Side-chain swaps in a nanobody designed against a bleomycin resistance protein

The target is a bleomycin resistance protein from Alphaproteobacteria.

Target sequence: MLNSVCPILPSRDFDATSAFYDLLSFREVARFDAEGYLILVRDNVEIHFFNHPQHDSEASEHGAFVRVEDAMDLSESFGPLNLRTEGIPRFAKAENKPWGVCELEIVDPDGNLLRMGHIVDEE

Starting nanobody, numbered sequentially rather than by an antibody scheme: EVQLVESGGGLVQPGGSLTLSCAASGFTDPILRMAWYRQAPGKKRELVAFILIGGTILYMDSVKGRFTISRDNAKNSVYLQMNSLRAEDTAVYYCAAKGQDDKENSWGQGTLVTVSS

Predicted structure:
């Protein structure tokens, strides 16, 4: 039986990564500097990072899809943070997509794309 | 107020077993990480094991295969099953927890485990 999956994403600087995700209410729960590994958690969502100082944030193709209860509510909760809307890092507000998902987008300081969404019922 | 209460410590012979329990109260948000630490006389406090809210577990190398950590999220409790105990496992064992809004661990008072003939 498989249980869950946690994305493992590059980070050039764990302090910068932890600070950025802290704005999004992720908390640092483990850091292993010798092994180059970082774990952040919000609610039931766990994201891992590996240290990659040479990572090219502008060419990154890393990402994850995060299932959320309500992407519109989550998107509104990020509004007061005054995140940039272009460049890296950035935030794009939730919108309903033609393929039946309501999702917001976060690009973190290392160019990792997090799509946070919920499936919109046909009704 | 946040409180962590450990129990289950005691005197046990080498090769024996003990179960430690820790009940957390006063947290208003989910507890993201629960952990056991230990401190032997004259030594630094060291991480023994942690368990995250999503089920991720880590053990220090010296206890792997002998100790098992578990948690009951409904009771905000964490447990440490210690088997095949050795003299070097003698220490005060501390429970620690980190909630959603906490920057630092909350700590229990500790429970003494003595492994001796």
């Amino acid at each position: 039986m498989l249980n869950s999956v946690c994305p493992i994403l590059p980070s050039r600087d764990f302090d910068a990564t932890s600070a950025f995700y802290d704005l999004l209410s992720f908390r640092e729960v483990a850091r292993f500097d010798a092994e180059g590994y970082l774990i952040l958690v919000r609610d039931n969502v766990e994201i891992h990072f590996f240290n990659h100082p040479q990572h090219d944030s502008e060419a990154s193709e890393h990402g994850a899809f995060v299932r959320v209860e309500d992407a519109m509510d989550l998107s509104e909760s990020f509004g007061p943070l005054n995140l940039r809307t272009e460049g890296i890092p950035r935030f794009a507000k939730a919108e309903n997509k033609p393929w039946g998902v309501c999702e917001l987008e976060i690009v973190d300081p290392d160019g990792n794309l997090l799509r946070m969404g919920h499936i919109v019922d046909e009704e | 107020e946040v409180q962590l209460v450990e129990s289950g410590g005691g005197l046990v012979q080498p090769g024996g077993s003990l179960t430690l329990s820790c009940a957390a109260s006063g947290f208003t948000d989910p507890i993201l990480r629960m952990a056991w630490y230990r401190q032997a006389p004259g030594k630094k406090r060291e991480l023994v094991a942690f368990i995250l809210i999503g089920g991720t577990i880590l053990y220090m190398d010296s206890v792997k295969g002998r100790f098992t950590i578990s948690r009951d999220n409904a009771k905000n409790s964490v447990y440490l099953q210690m088997n095949s105990l050795r003299a070097e496992d003698t220490a005060v064992y501390y429970c620690a927890a980190k909630g959603q809004d906490d920057k630092e661990n909350s700590w229990g008072q500790g429970t003494l485990v003595t492994v001796s003939s």

Binding has not been measured, and every structure and outcome here is a computed prediction.

The first variant has methionine in place of Arg33 in the nanobody's CDR1 and serine in place of Lys103 in CDR3, and the modelled interface improves. Met33 rests against target Val29 as the arginine does, but gives up a hydrogen bond to that residue's backbone. Lys103 forms a salt bridge with target Asp22 at the price of sitting near the positive charge of target Arg27, whereas neutral Ser103 hydrogen-bonds to Asp22. Relief of that repulsion may help, though the effects of the swaps cannot be separated. Both are carried forward as the working design.

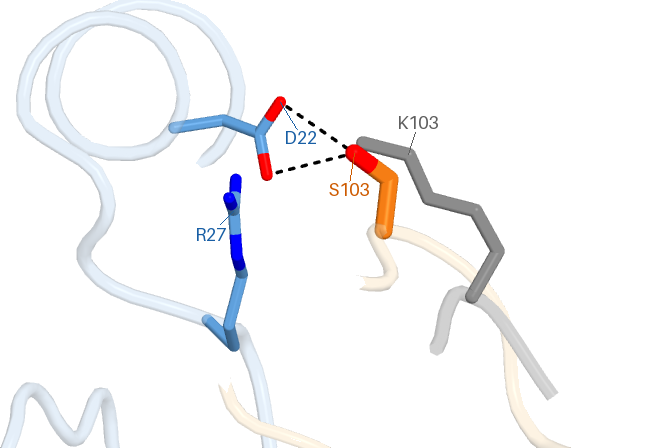
Serine in place of Lys103 near target Asp22 and Arg27, with the old side chain gray, the new one orange and target residues blue. Throughout, dashed lines are the polar contacts of just the one model drawn; the description keeps to bonds found in a majority of the models.

With phenylalanine in place of Leu58 in CDR2 and aspartate in place of Ser103, the prediction is about level with the working design. Phe58 lies against target Phe32, as leucine does. Asp103 trades the serine's hydrogen bond for a negative charge beside the target's acidic Asp22. A gain at one position could be masking a loss at the other, or both effects could be small. Neither swap is kept.

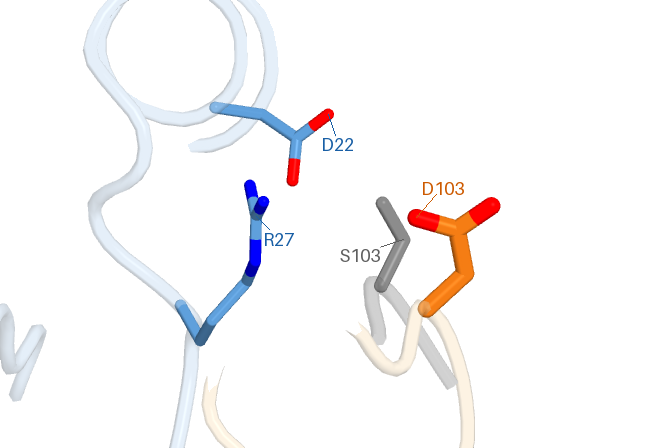
Aspartate in place of Ser103, with target Asp22 and Arg27.

Glutamine in place of Asp102 in CDR3 leaves the modelled interaction essentially unchanged. Asp102 only grazes target Arg27, while Gln102 hydrogen-bonds to it through its own backbone. That bond makes no use of the new side chain and brings no evident benefit, so Asp102 stays.

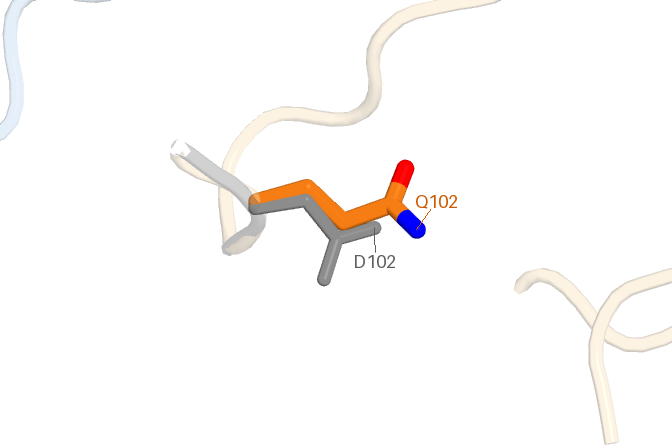
Glutamine in place of Asp102, with no target residue near enough to draw.

Tyrosine in place of Gln100, also in CDR3, comes out far behind in the prediction. In the working design, Gln100 hydrogen-bonds to the backbones of target Ser25 and Asp43, leans on target Arg42, and uses its own backbone to bond with target Arg27. With tyrosine, the nanobody cannot be placed reliably on the target. A slim, flexible side chain ending in an amide probably suits these backbone groups better than a rigid ring.

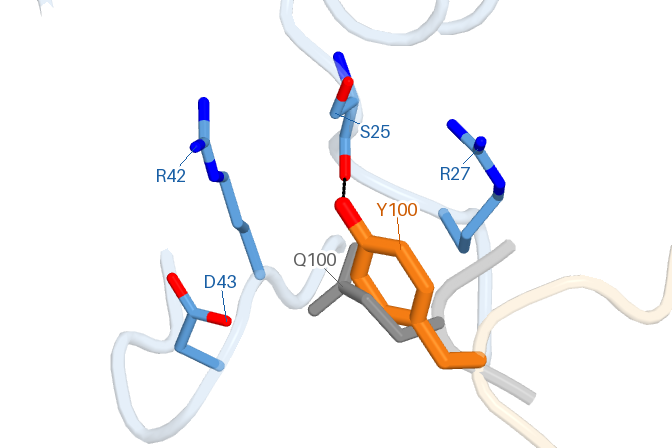
Tyrosine in place of Gln100, among target Ser25, Arg27, Arg42 and Asp43.

When aspartate in place of Gln100 is paired with glutamine in place of Asp102, the modelled interface deteriorates sharply. Asp100 retains only the bond from its backbone to target Arg27, which Gln102 merely brushes. Over in CDR1, the nanobody's Leu32 also loses contact with target Val41. Since Gln102 alone makes little difference, Asp100 is the likely cause: it is shorter than glutamine, and its carboxylate cannot donate hydrogen bonds to backbone carbonyls.

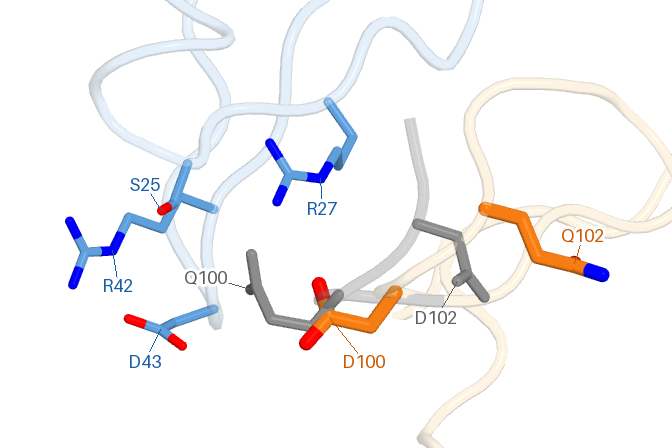
Aspartate in place of Gln100 and glutamine in place of Asp102, with target Ser25, Arg27, Arg42 and Asp43.

Phenylalanine in place of Leu58, together with tyrosine in place of Gln100, is predicted to diminish binding greatly. No dependable arrangement of the complex emerges, so there is no telling whether Phe58 still meets target Phe32. Tyr100 alone does similar damage, which suggests that removing the glutamine is explanation enough.

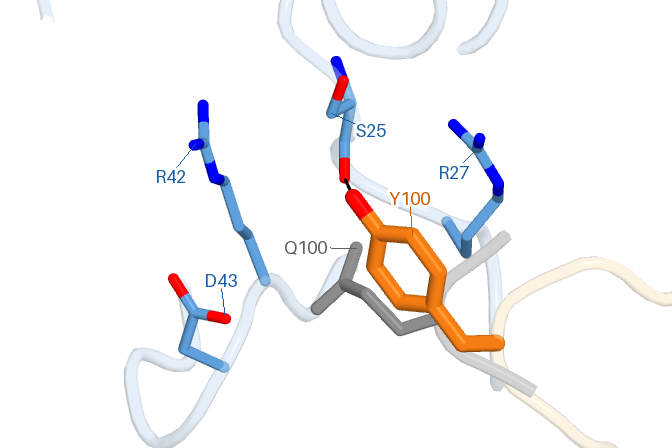
Tyrosine in place of Gln100, shown beside target Ser25, Arg27, Arg42 and Asp43.

A variant with tryptophan in place of both Gly99 and Gln100 makes the modelled interaction much weaker. Gly99 has only a glancing contact with target Arg27 in the working design, and the variant's position on the target is too uncertain to assign new contacts. Adjacent indole rings may crowd this part of CDR3, and the loop may miss glycine's flexibility, but losing Gln100 could account for the result by itself.

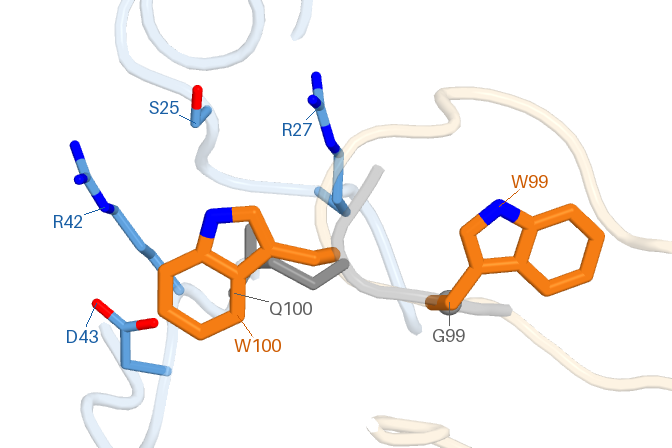
Tryptophan in place of Gly99 and Gln100, laid onto the working design's pose, with target Ser25, Arg27, Arg42 and Asp43.

Combining tyrosine in place of Gln100 with serine in place of Asp102 puts the variant behind in the prediction. Here Tyr100 lies along target Arg27, keeps the backbone bond to it and hydrogen-bonds to the backbone of target Asp43. The glutamine's contacts with target Ser25 and Arg42 are gone, and Ser102 has no lasting contact with the target. The setback is smaller than with tyrosine alone, but the ring appears to do only part of the glutamine's job.

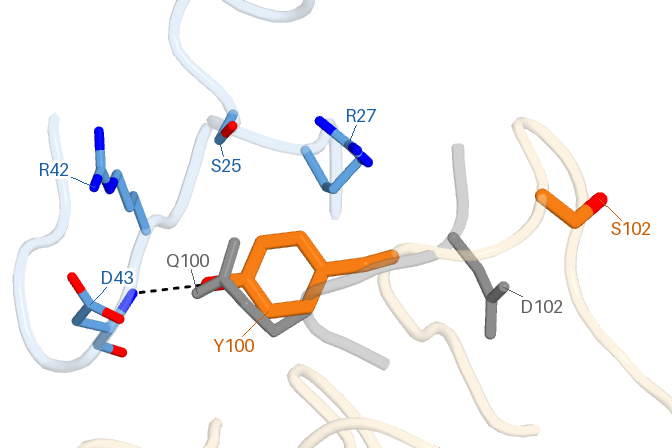
Tyrosine in place of Gln100 and serine in place of Asp102, with target Ser25, Arg27, Arg42 and Asp43.

In CDR2, glutamate in place of Leu52 and tyrosine in place of Ile53 cause the modelled interface to deteriorate severely. Leu52 normally nestles against target Val29 and Glu46, while Ile53 skims target Val41, Asp43 and Asn44. The variant has no trustworthy placement. Glutamate would bring a negative charge next to a nonpolar valine and another acid, a plausible problem, although the bulk of Tyr53 may contribute.

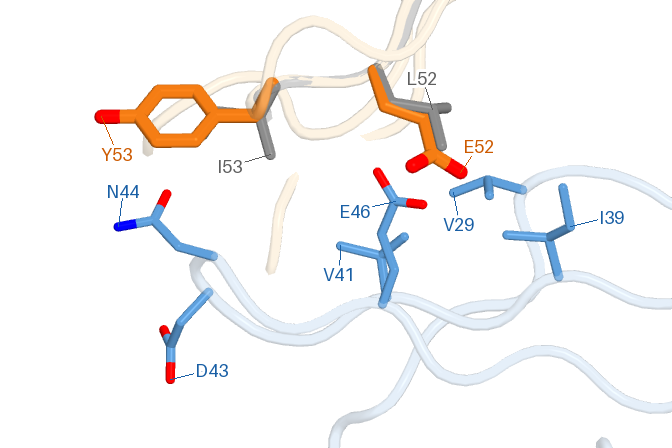
Glutamate in place of Leu52 and tyrosine in place of Ile53, laid onto the working design's pose, with target Val29, Val41, Asp43, Asn44 and Glu46.

With histidine in place of Ile53, the modelled interaction gets weaker. His53 replaces the isoleucine's light contacts with a hydrogen bond to target Asn44, but the nanobody's Gln100 no longer rests on target Arg42. The new bond may come at the expense of how CDR3 sits on the same stretch of the target.

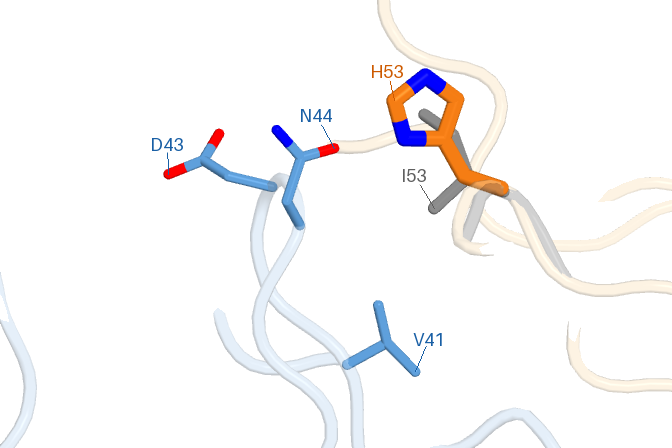
Histidine in place of Ile53, near target Val41, Asp43 and Asn44.

Asparagine in place of Leu52 is predicted to diminish binding by a wide margin. The leucine's fit against target Val29 and Glu46 gives way to a complex with no well-defined arrangement. Asparagine is close to leucine in size but polar, so this single swap suggests that the site needs a nonpolar surface to cover Val29.

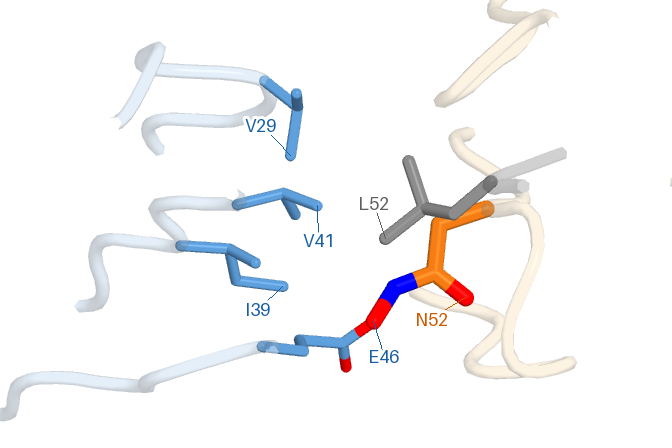
Asparagine in place of Leu52, with target Val29, Ile39, Val41 and Glu46.

The prediction hardly moves with glutamate in place of Asp102. Either acid makes only marginal contact with target Arg27, and the extra length yields no salt bridge. As with glutamine here, the side chain seems to matter little, and the working design keeps its aspartate.

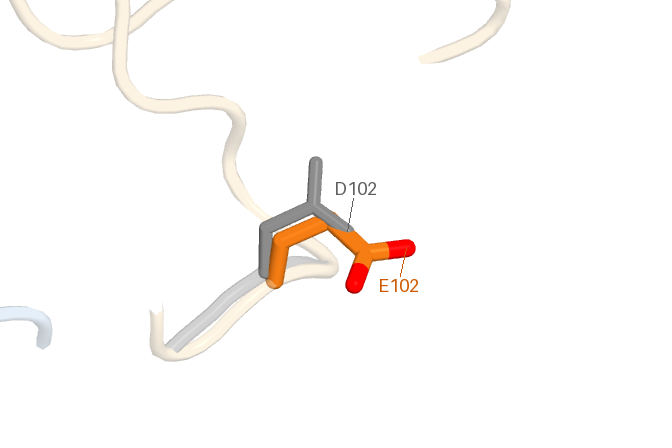
Glutamate in place of Asp102, with no target residue close enough to appear.

Isoleucine in place of Leu52 plus lysine in place of Thr56, both in CDR2, comes out far behind in the prediction. In the working design Thr56 hydrogen-bonds to target Glu46, which Leu52 also touches. Lysine could in principle pair with that acid, but the variant never settles convincingly on the target. Isoleucine's different branching, lysine's length or both may spoil a close fit.

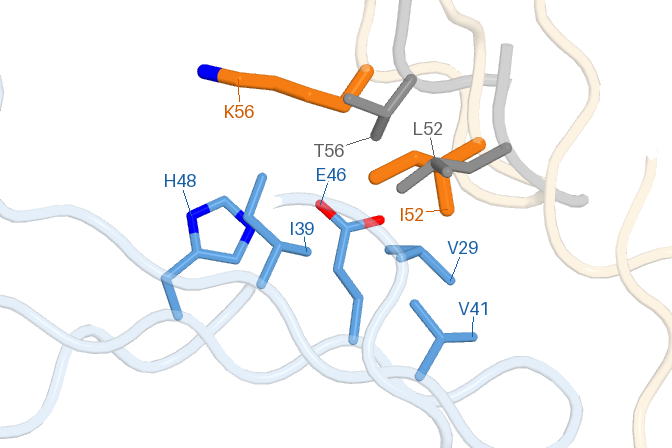
Isoleucine in place of Leu52 and lysine in place of Thr56, with target Val29, Ile39, Val41, Glu46 and His48.

Given tyrosine in place of Leu32 in CDR1 and alanine in place of Thr56, the modelled interaction gets far weaker. Leu32 fits against target Arg27 and Val41, where a tyrosine may be too large, and alanine lacks the hydroxyl that threonine offers target Glu46. The predicted complex is too uncertain to show which change matters more.

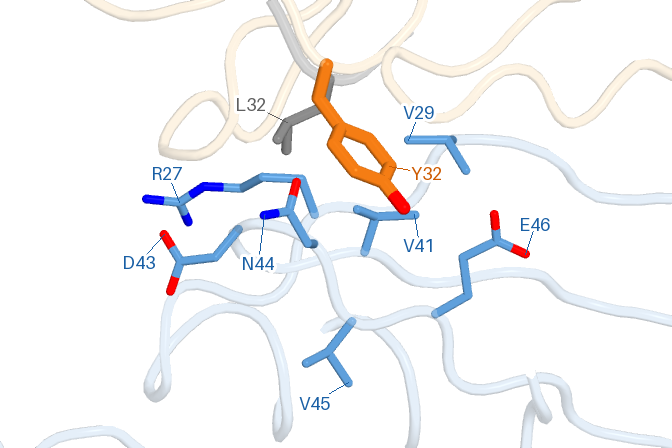
Tyrosine in place of Leu32, laid onto the working design's pose, among target residues including Arg27, Val29, Val41 and Glu46.

Lysine in place of Thr56, this time with tyrosine in place of Leu58, makes the modelled interface deteriorate greatly. The original residues supply the hydrogen bond to target Glu46 and a nonpolar contact with target Phe32. No credible docking is found for the variant, so the contacts cannot say what the replacements do.

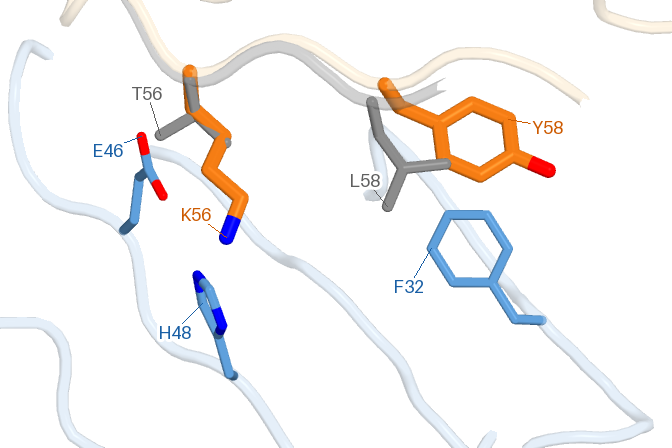
Lysine in place of Thr56 and tyrosine in place of Leu58, with target Phe32, Glu46 and His48.

On its own, tyrosine in place of Leu58 is predicted to boost binding, and it joins Met33 and Ser103 in the working design. Both leucine and tyrosine sit against target Phe32. A broad aromatic face may suit that ring better, but phenylalanine brings no net gain when paired with Asp103, and the contacts do not reveal whether the ring or the hydroxyl is responsible. The preceding variant differs from this one only by Lys56, which ties that large loss to the lysine.

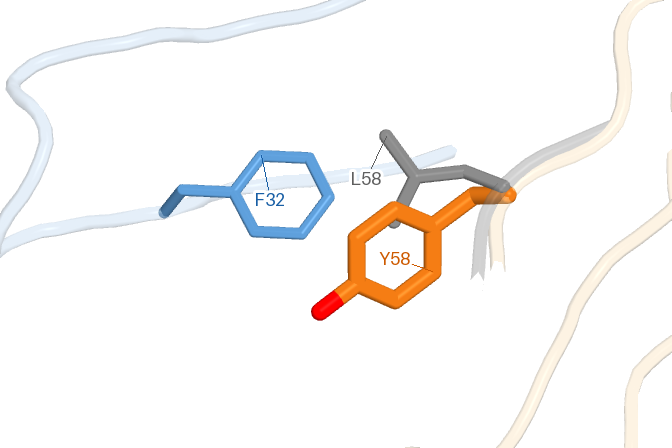
Tyrosine in place of Leu58, beside target Phe32.

Against the updated working design, glutamate in place of Gly99 with arginine in place of Gln100 falls far behind in the prediction. Glu99 is no more engaged with target Arg27 than glycine is, despite its complementary charge. Arg100 keeps only its backbone bond to that residue, and the nanobody's Lys98 stops resting on target Glu28. A long, positive side chain is probably a poor substitute for glutamine near the target's Arg27 and Arg42, though Glu99 may share the blame.

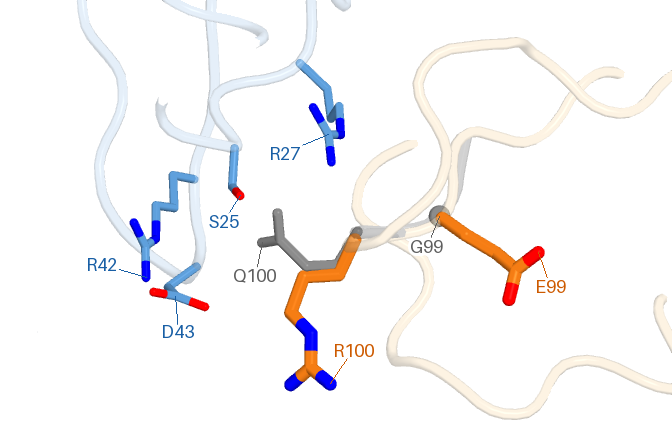
Glutamate in place of Gly99 and arginine in place of Gln100, with target Ser25, Arg27, Arg42 and Asp43.

Arginine in place of Lys98 in CDR3 leaves the modelled interaction much weaker. Lys98 lies across target Arg27 and Glu28 and hydrogen-bonds to the backbone of Glu28. Arginine preserves the charge and that bond but loses the close packing, and the nanobody's Ser103 loses its bond to target Asp22. The position seems to depend on lysine's slender shape, which the broad guanidinium group does not reproduce.

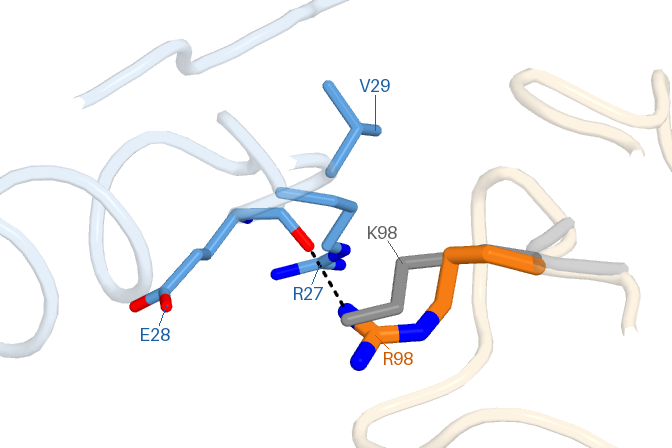
Arginine in place of Lys98, with target Arg27, Glu28 and Val29.

With tyrosine in place of Gln100, now alongside Tyr58, the modelled interface deteriorates steeply. Tyr100 bonds to the backbone of target Ser25, lies against target Arg27 and keeps its own backbone bond there, but misses target Arg42 and Asp43. The nanobody's Leu32 shifts from target Val41 to Val29, and its Lys98 loses the packing against target Arg27 and Glu28. Making room for the ring appears to unsettle the neighboring contacts, and the swap is dropped.

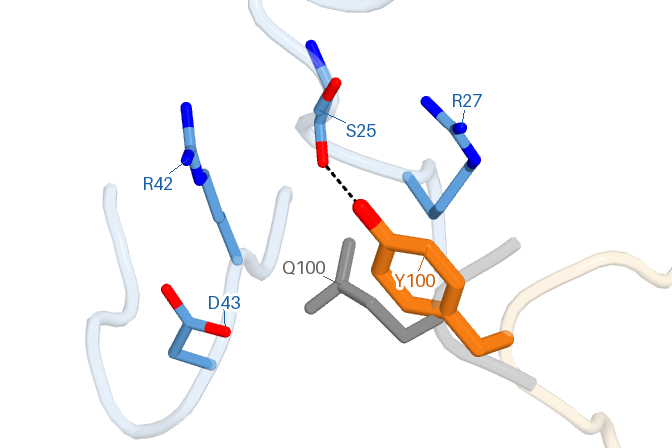
Tyrosine in place of Gln100 in the design carrying Tyr58, with target Ser25, Arg27, Arg42 and Asp43.

The best design overall has methionine in place of Arg33, tyrosine in place of Leu58 and serine in place of Lys103. It comes out far ahead of the starting nanobody in the prediction, and its interface is modelled with moderate confidence.

Final sequence: EVQLVESGGGLVQPGGSLTLSCAASGFTDPILMMAWYRQAPGKKRELVAFILIGGTIYYMDSVKGRFTISRDNAKNSVYLQMNSLRAEDTAVYYCAAKGQDDSENSWGQGTLVTVSS

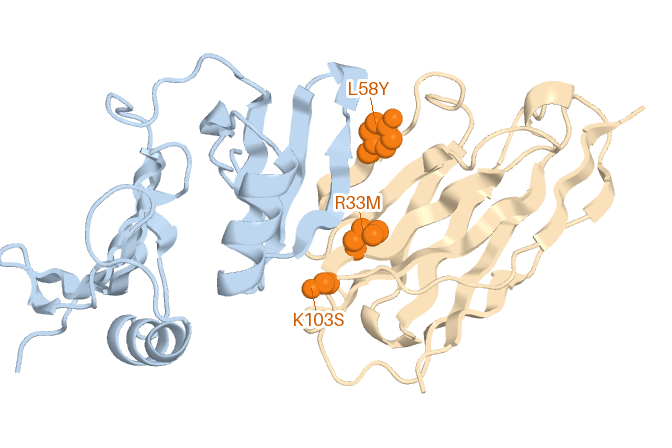
The whole final complex, with the target pale blue, the nanobody pale orange and the side chains that differ from the start as orange spheres.

Against this target, the predictions favor a CDR3 that hydrogen-bonds to the target's backbone through slender side chains. That means lysine at 98, lying across target Arg27 and Glu28, and glutamine at 100, reaching target Ser25 and Asp43. They also favor nonpolar cover for the target's strands: the nanobody's Leu32 on target Val41, its Leu52 on target Val29, and its Tyr58 joining Phe50 and framework Leu47 around target Phe32. A small hydroxyl-bearing threonine at 56 suits target Glu46. Nonpolar Met33 and small, neutral Ser103 are favored as a pair, while binder position 102 accepts glutamine or glutamate with little effect.

The predictions argue against aromatic or charged replacements for the nanobody's Gln100, arginine at 98, polar residues at 52, histidine at 53 and lysine at 56. Keeping a charge or adding a hydrogen bond is not enough in these models if nearby packing is lost.